Researcher: The target is the bacterial 4Fe-4S ferredoxin iron-sulfur binding domain protein.

Target sequence: MPKKHEVIINRAWCKGCGLCIEICPKKVLGFDDQRKAQVERIEDCIGCRQCENICPDFAVTVKEGKEDA

Starting minibinder sequence: SFEKLIDKMEEVWKDFLIDAGKRENKDELVKVYTDNGFSKETAEKIADFLKEKGGEEIAKEFDKRFKKERKKIKSPKDFKKINIEIIEAIVNNQ

Computed backbone of the complex, before any changes:
């Protein structure tokens, strides 16, 4: 099934604090080789926006594939 | 636990704001903030504040206010709301 959520990481802004990784209830995010957040399991994302909300630097953005914002 | 996450945020928050002040592209800053719940008017004030006074100044004010508000934060939604409110108050000189 196509996913309805997209999680975008601004790597230039990400400081590798791990907050978004730790807060995600579905473990969608993880660290890459440079200790930046990355999407690992987008198919498990439920769109809760906790990762977006917890990021102090606003480096994480959750987008809806078909969202009427 | 969520309180441990808040403790970590308090430690690193200033560095994030200082880094935001080093970004030269105002349109990018405004877009980031509007995507995250700031009005365009407020996002522009934040960008102007960062360019005029630097990220260090807003980070100092944020730290003072965050210490007073962190007890109210029980969820990531609370954090984002408080984060936005603190920044808005700073750039509006409240």
């Amino acid at each position: 099934m196509p996913k309805k959520h997209e999680v975008i990481i601004n790597r230039a802004w990400c400081k590798g604090c791990g907050l978004c990784i730790e807060i995600c209830p579905k473990k969608v995010l993880g660290f890459d080789d440079q200790r930046k957040a990355q999407v690992e399991r987008i198919e498990d994302c439920i769109g809760c926006r906790q990762c977006e909300n917890i990021c102090p630097d606003f480096a994480v953005t959750v987008k809806e594939g078909k969202e009427d914002a | 636990s969520f309180e441990k996450l808040i403790d970590k945020m308090e430690e690193v928050w200033k560095d994030f704001l200082i880094d935001a002040g080093k970004r030269e592209n105002k349109d990018e800053l405004v877009k980031v903030y509007t995507d995250n719940g700031f009005s365009k008017e407020t996002a522009e004030k934040i960008a102007d504040f960062l360019k005029e006074k630097g990220g260090e100044e807003i980070a100092k004010e944020f730290d003072k206010r965050f210490k007073k508000e962190r007890k109210k934060i029980k969820s990531p939604k609370d954090f984002k709301k408080i984060n936005i409110e603190i920044i808005e108050a700073i750039v509006n000189n409240q």

Modeller: Every structure and outcome here is a computed prediction, not a measurement.

Researcher: With Met9Gln and Glu28Gln, does the binder hold the target more tightly or more loosely than the starting baseline?

Modeller: More loosely, by prediction. Binder Met9 in helix 1 lies against target Leu19, Ile54 and Pro56, while binder Glu28 is peripheral. The variant cannot be placed reliably, but a polar amide plausibly suits that hydrophobic patch poorly.

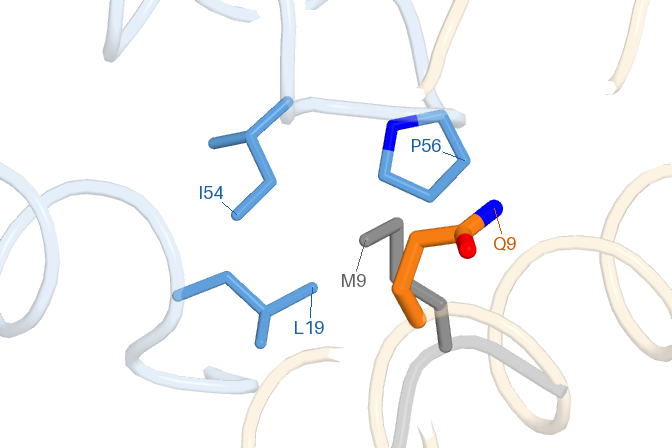
Met9Gln beside target Leu19, Ile54 and Pro56, with the old side chain gray, the new one orange and target residues blue. Throughout, dashed lines are the polar contacts of just the one model drawn; some don't hold up in repeat predictions, and the text doesn't count them.

Researcher: What are Lys8His and Phe16Ile likely to do to binding?

Modeller: Likely diminish it greatly. In helix 1, binder Lys8 hydrogen-bonds to the target's Cys17 backbone, and binder Phe16 covers target Lys15, Cys17, Pro56 and Asp57. No dependable pose emerges, so lost reach and lost aromatic surface are only possible causes.

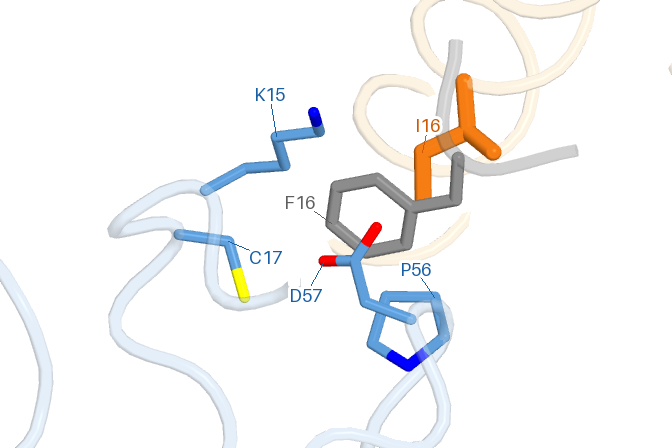
Phe16Ile with target Lys15, Cys17, Pro56 and Asp57.

Researcher: Do Val32Tyr and Asn36His make it bind better?

Modeller: No, predicted binding stays about the same, and the baseline stands. These helix 2 positions keep their contacts with target Trp13 and Phe58. The tyrosine adds target Asn10, and the histidine hydrogen-bonds to target Thr61 and the Val60 backbone, while binder Trp13 leaves target Pro56. Extra contacts need not bring a gain.

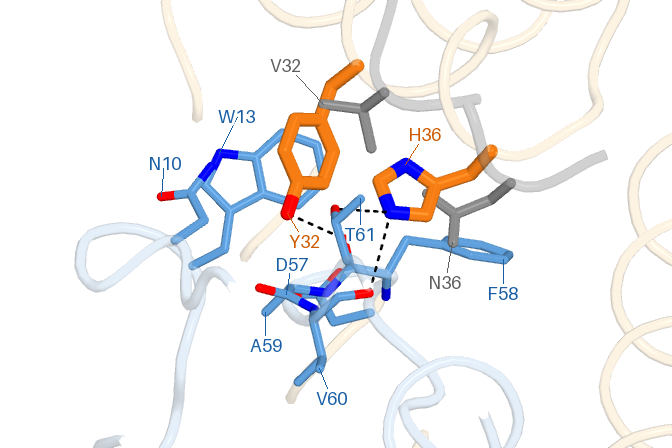
Val32Tyr and Asn36His near target Asn10, Trp13, Phe58, Val60 and Thr61.

Researcher: Describe the change in predicted affinity from Met9Glu and Asp35Pro.

Modeller: It falls. The complex is too uncertain to show new contacts. Glutamate would bring charge to the hydrophobic patch around target Leu19 and Ile54. Binder Asp35 only grazes target Lys63, but proline could distort helix 2.

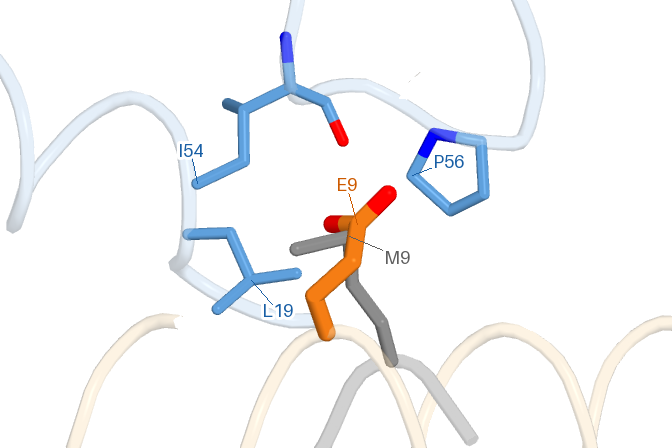
Met9Glu with target Leu19, Ile54 and Pro56.

Researcher: Is binding tighter or looser with Ala20Lys and Leu29Val?

Modeller: Tighter in the model, so both enter the baseline. Binder Ala20 skims target Asp57, whereas the lysine finds no lasting partner. The valine in helix 2 meets target Trp13, as leucine does. Binder Val12 gains target Lys15 and Cys17, while binder Asp19 loses its salt bridge to that lysine. The binder may settle differently, but neither edit can be singled out.

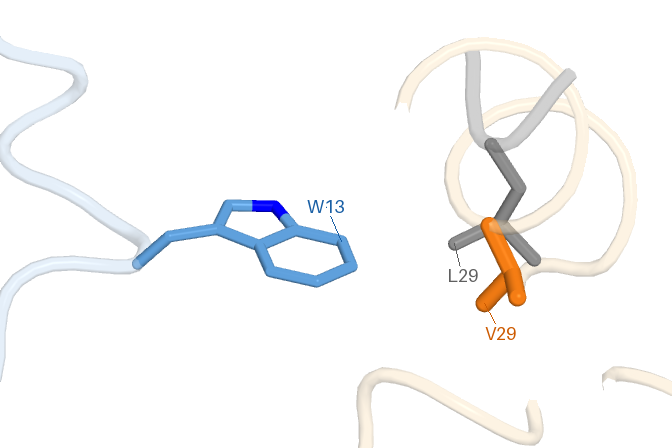
Leu29Val beside target Trp13.

Researcher: What is the likely effect of Met9Ala and Val12His?

Modeller: Likely weaker binding. The alanine keeps target Ile54 but gives up Leu19, and the histidine meets target Cys17, Leu19 and Pro56. Binder Lys8 loses its backbone hydrogen bond to target Cys17, perhaps because the bulkier histidine displaces helix 1.

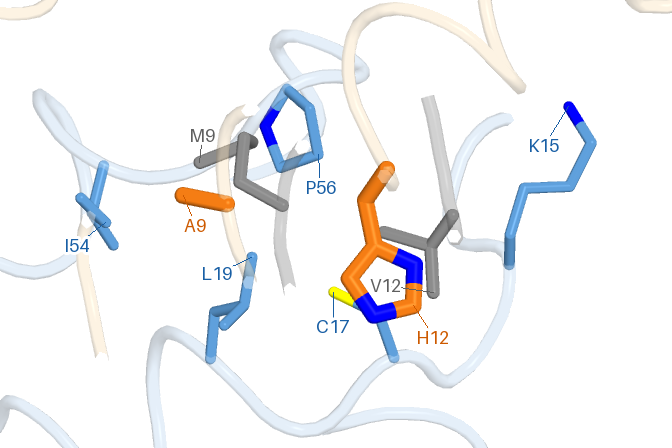
Met9Ala and Val12His with target Cys17, Leu19, Ile54 and Pro56.

Researcher: Do Trp13Ser and Lys20Ala improve the binder?

Modeller: Yes, predicted binding goes up, and this becomes the baseline. Binder position 13 only brushes target Pro56 with either side chain. The restored Ala20 rests on the target's Trp13, where lysine makes no stable contact, so a small nonpolar group may fit that ring better. Other helix 1 contacts shift too, and the edits' shares are unclear.

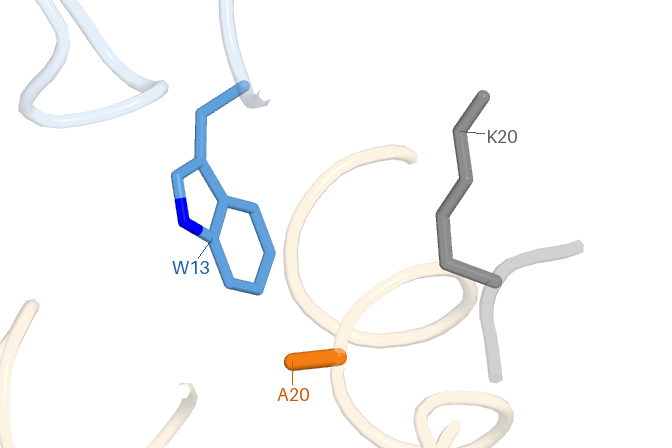
Lys20Ala beside target Trp13, with the old binder laid onto the new pose.

Researcher: How does predicted affinity change with Ala20Ser and Arg23Asn?

Modeller: It falls sharply. Binder Ala20 and the loop residue Arg23 both touch target Trp13, and the arginine hydrogen-bonds to the target's Ala12 backbone. Neither replacement holds a contact. Serine may be too polar for the ring, and asparagine too short to reach.

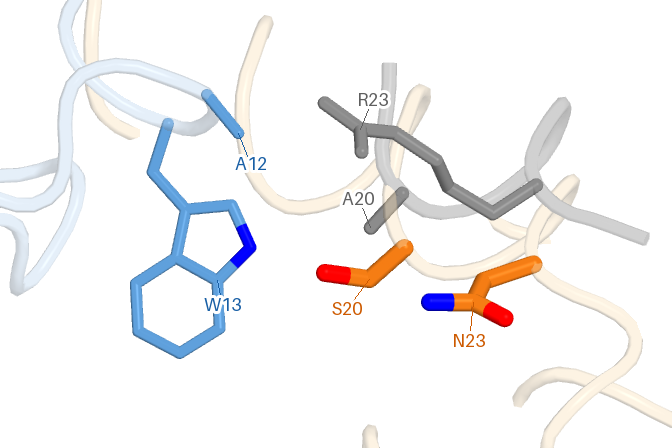
Ala20Ser and Arg23Asn with target Ala12 and Trp13.

Researcher: Do Phe16Trp and Lys80His tighten or loosen binding?

Modeller: They are predicted to loosen it. The tryptophan gains a hydrogen bond to the target's Asp57 backbone but loses target Trp13. The histidine keeps target Asn53 and adds Phe58. Binder Ala20 also leaves target Trp13, and binder Arg23 loses its backbone bond, suggesting that the larger ring unsettles its neighbours.

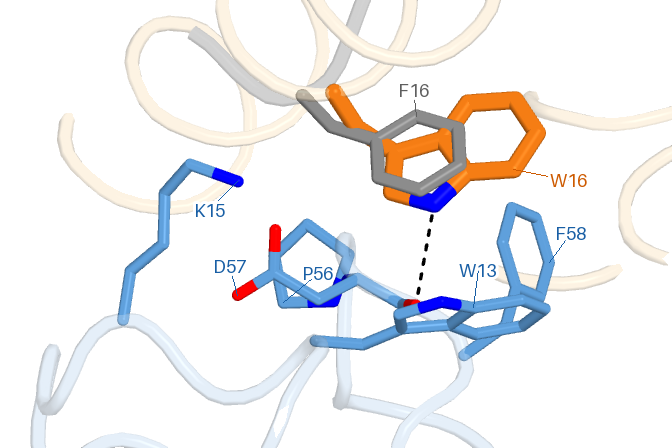
Phe16Trp with target Trp13, Asp57 and Phe58.

Researcher: What are Ala20Gly and Pro76Asp likely to do?

Modeller: Likely diminish binding a great deal. Glycine removes the methyl group that meets target Trp13. In helix 5, aspartate hydrogen-bonds to target Asn53 but lacks proline's contacts with target Ile23 and Ile54. Lost hydrophobic contact at either site could account for it.

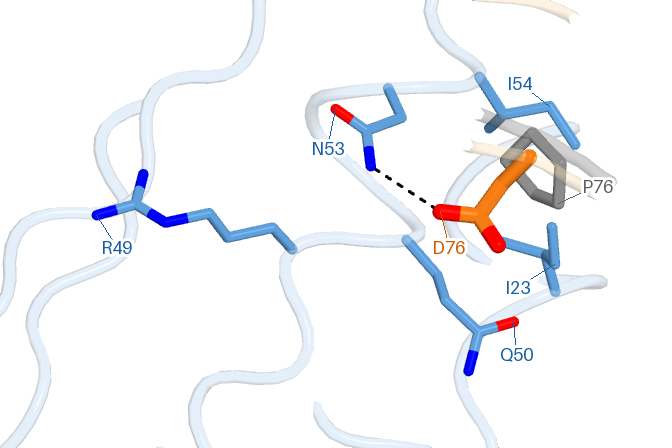
Pro76Asp with target Ile23, Gln50, Asn53 and Ile54.

Researcher: Does it bind better with Lys8Ser and Phe16Leu?

Modeller: No, it is predicted to bind far worse. The short serine keeps target Leu19 but loses Cys17, including the backbone hydrogen bond. Leucine retains phenylalanine's partners, target Trp13, Asp57 and Phe58, though it may fit them less well. A salt bridge from binder Lys80 to target Glu52 appears without rescuing the design.

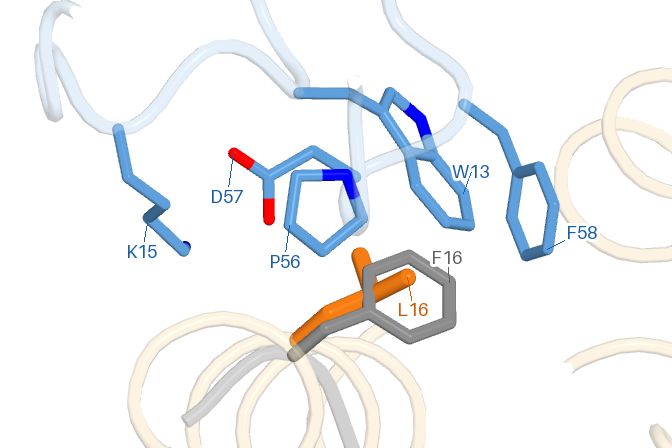
Phe16Leu with target Trp13, Asp57 and Phe58.

Researcher: Describe what Lys77Gln and Asn83Tyr do to predicted affinity.

Modeller: It drops. In helix 5, position 77 hardly reaches target Asn53 either way, while the tyrosine makes fuller contact with target Phe58. Elsewhere, binder Ala20 loses target Trp13 and binder Arg23 loses its bond to target Ala12, which may outweigh that gain.

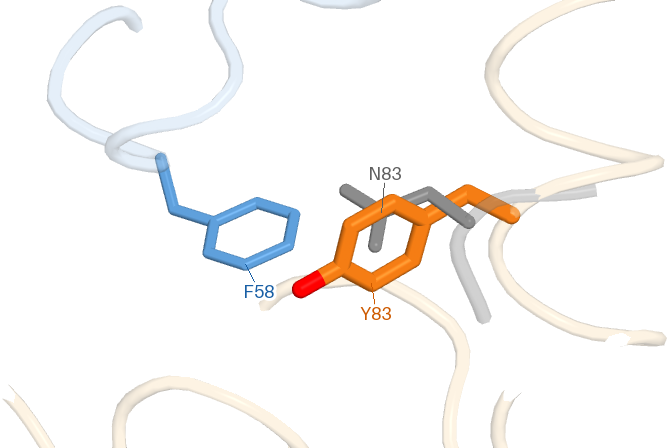
Asn83Tyr beside target Phe58.

Researcher: Is the variant with Arg23Ser and Phe79Tyr tighter or looser than the baseline?

Modeller: Looser, as computed. Serine gives up arginine's hold on target Ala12 and Trp13. Tyrosine sits on target Ile54 and Pro56 just as phenylalanine does. The loop loss is the visible explanation, though a hydroxyl near that nonpolar patch could also cost something.

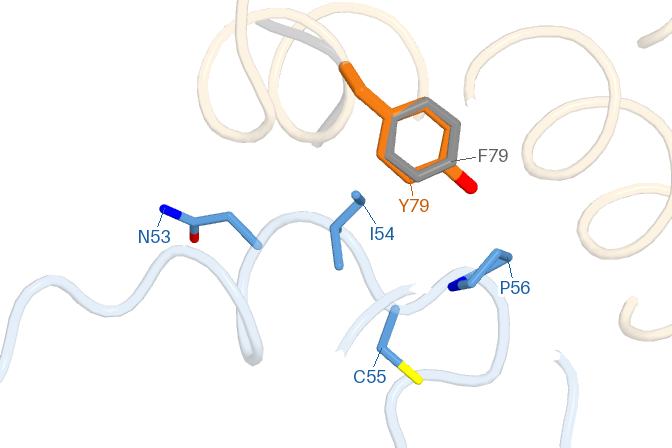
Phe79Tyr with target Asn53, Ile54, Cys55 and Pro56.

Researcher: What should I expect from Asp15Tyr and Phe16Leu?

Modeller: Likely diminished binding. Binder Asp15 grazes target Lys15, and the tyrosine finds no steady partner. Leucine again keeps target Trp13, Asp57 and Phe58. The contacts don't explain the drop, although both rounds with this leucine fit a preference for phenylalanine's flat ring.

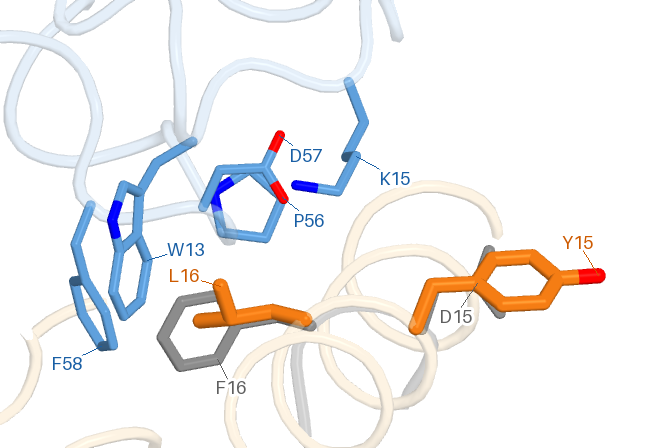
Asp15Tyr and Phe16Leu with target Trp13, Lys15, Asp57 and Phe58.

Researcher: Do Glu10Tyr and Val12Lys help binding?

Modeller: No, modelled binding is worse. Binder position 10 has no stable target contact before or after, and the lysine keeps valine's partners, target Cys17 and Pro56. No lost contact explains this, but a charge may be unwelcome on that nonpolar surface.

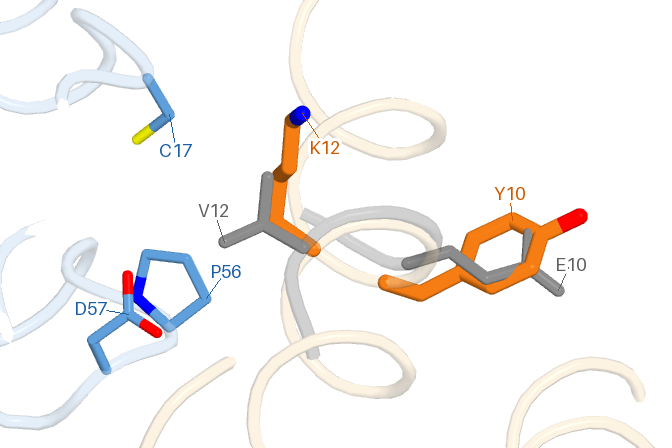
Glu10Tyr and Val12Lys with target Cys17, Pro56 and Asp57.

Researcher: What happens to predicted affinity with Asp19Gln and Arg23Trp?

Modeller: It falls steeply. Neutral glutamine loses binder Asp19's contact with target Trp13 and its salt bridge to target Lys15, present again in this baseline. Tryptophan still touches target Trp13 but lacks arginine's bond to the target's Ala12 backbone. Ring contact apparently cannot replace those polar links.

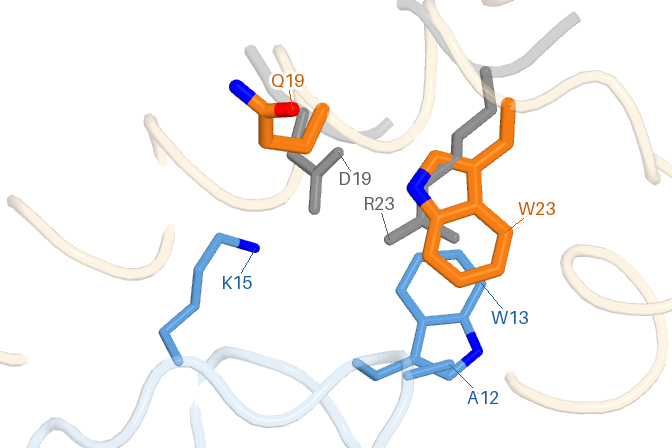
Asp19Gln and Arg23Trp with target Ala12, Trp13 and Lys15.

Researcher: Do Glu28Tyr and Val29Phe make it bind more tightly or more loosely?

Modeller: More loosely, by prediction. Both new rings in helix 2 lie against target Trp13, which the glutamate already contacts and the valine only skims. Binder Ala20 loses that same tryptophan, so the added bulk may crowd it out.

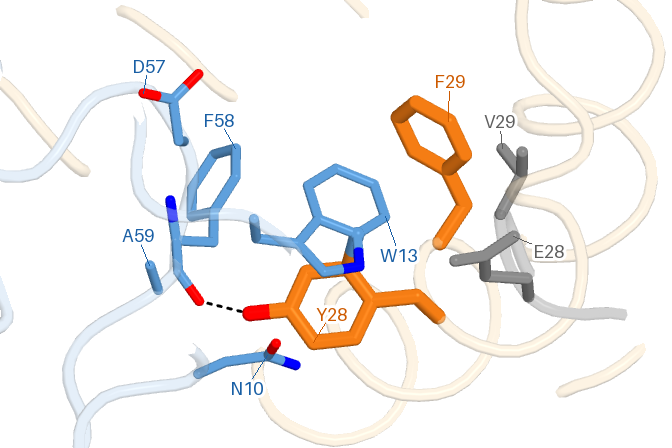
Glu28Tyr and Val29Phe with target Asn10, Trp13 and Phe58.

Researcher: What are Met9Ala and Ile87His likely to do to binding?

Modeller: Likely enhance it, and both join the baseline. Alanine only brushes target Leu19 and Ile54, which methionine contacts fully. In helix 5, histidine reaches target Phe58, whereas the baseline's isoleucine has no lasting contact. Binder Phe38 also meets that residue, and binder Asn36 hydrogen-bonds to its backbone. Since Met9Ala fares worse alongside Val12His, these gains are a plausible cause, but neither edit is tested alone.

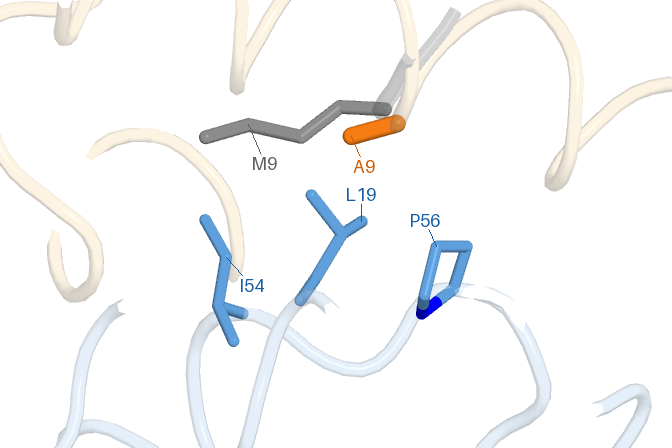
Met9Ala with target Leu19, Ile54 and Pro56.

Researcher: Do Arg23Ile and Pro76His make it bind better?

Modeller: No, predicted binding is much worse. Isoleucine keeps target Trp13, but its side chain cannot hydrogen-bond to target Ala12. Histidine bonds to target Asn53 while losing target Ile23 and Ile54, as aspartate does there. Binder Phe79 also leaves target Pro56, and binder His87 leaves target Phe58, suggesting that helix 5 shifts.

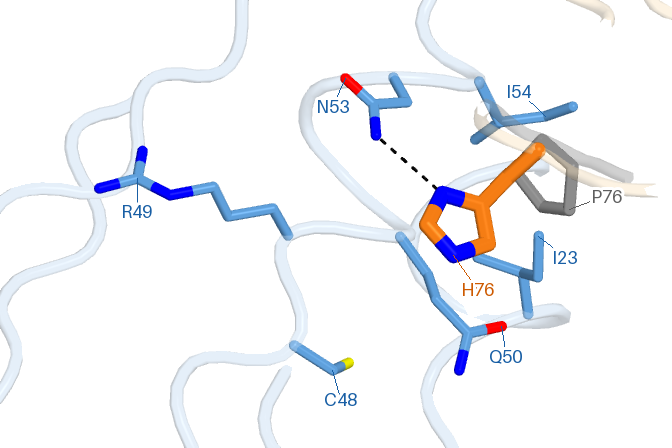
Pro76His with target Ile23, Gln50, Asn53 and Ile54.

Researcher: Which design is best overall?

Modeller: The one carrying Met9Ala, Trp13Ser, Leu29Val and Ile87His. It is predicted to bind far better than the start, with a confidently modelled interface.

Its sequence: SFEKLIDKAEEVSKDFLIDAGKRENKDEVVKVYTDNGFSKETAEKIADFLKEKGGEEIAKEFDKRFKKERKKIKSPKDFKKINIEIHEAIVNNQ

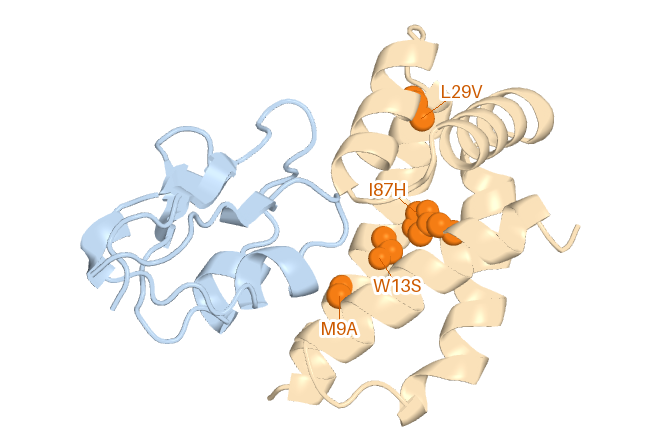
The final complex, with the target pale blue, the binder pale orange and side chains that differ from the start as orange spheres.

Researcher: What does this target want from a binder?

Modeller: The edits come in pairs, so preferences at single positions are inferences. Around target Trp13, the predictions favor binder Phe16, a small Ala20, a compact Val29, and Arg23, which also reaches the target's Ala12 backbone. They favor an acidic binder Asp19 opposite target Lys15, and a long hydrogen-bond donor, binder Lys8, at the target's Cys17 backbone.

Along target Cys17, Leu19, Ile23, Ile54 and Pro56, they favor nonpolar side chains: binder Leu5, Val12, Pro76 and Phe79, with alanine sufficient at position 9 alongside His87. Binder Asn36, Phe38 and His87 gather around target Phe58, supplying rings and a backbone hydrogen bond.

The predictions disfavor glutamine or glutamate at binder position 9, histidine or lysine at 12, paired aromatics at 28 and 29, and every tried replacement of Lys8, Phe16, Arg23 or Pro76. A new hydrogen bond or larger ring tends not to pay when existing contacts with target Trp13, Ile23 or Ile54 are lost.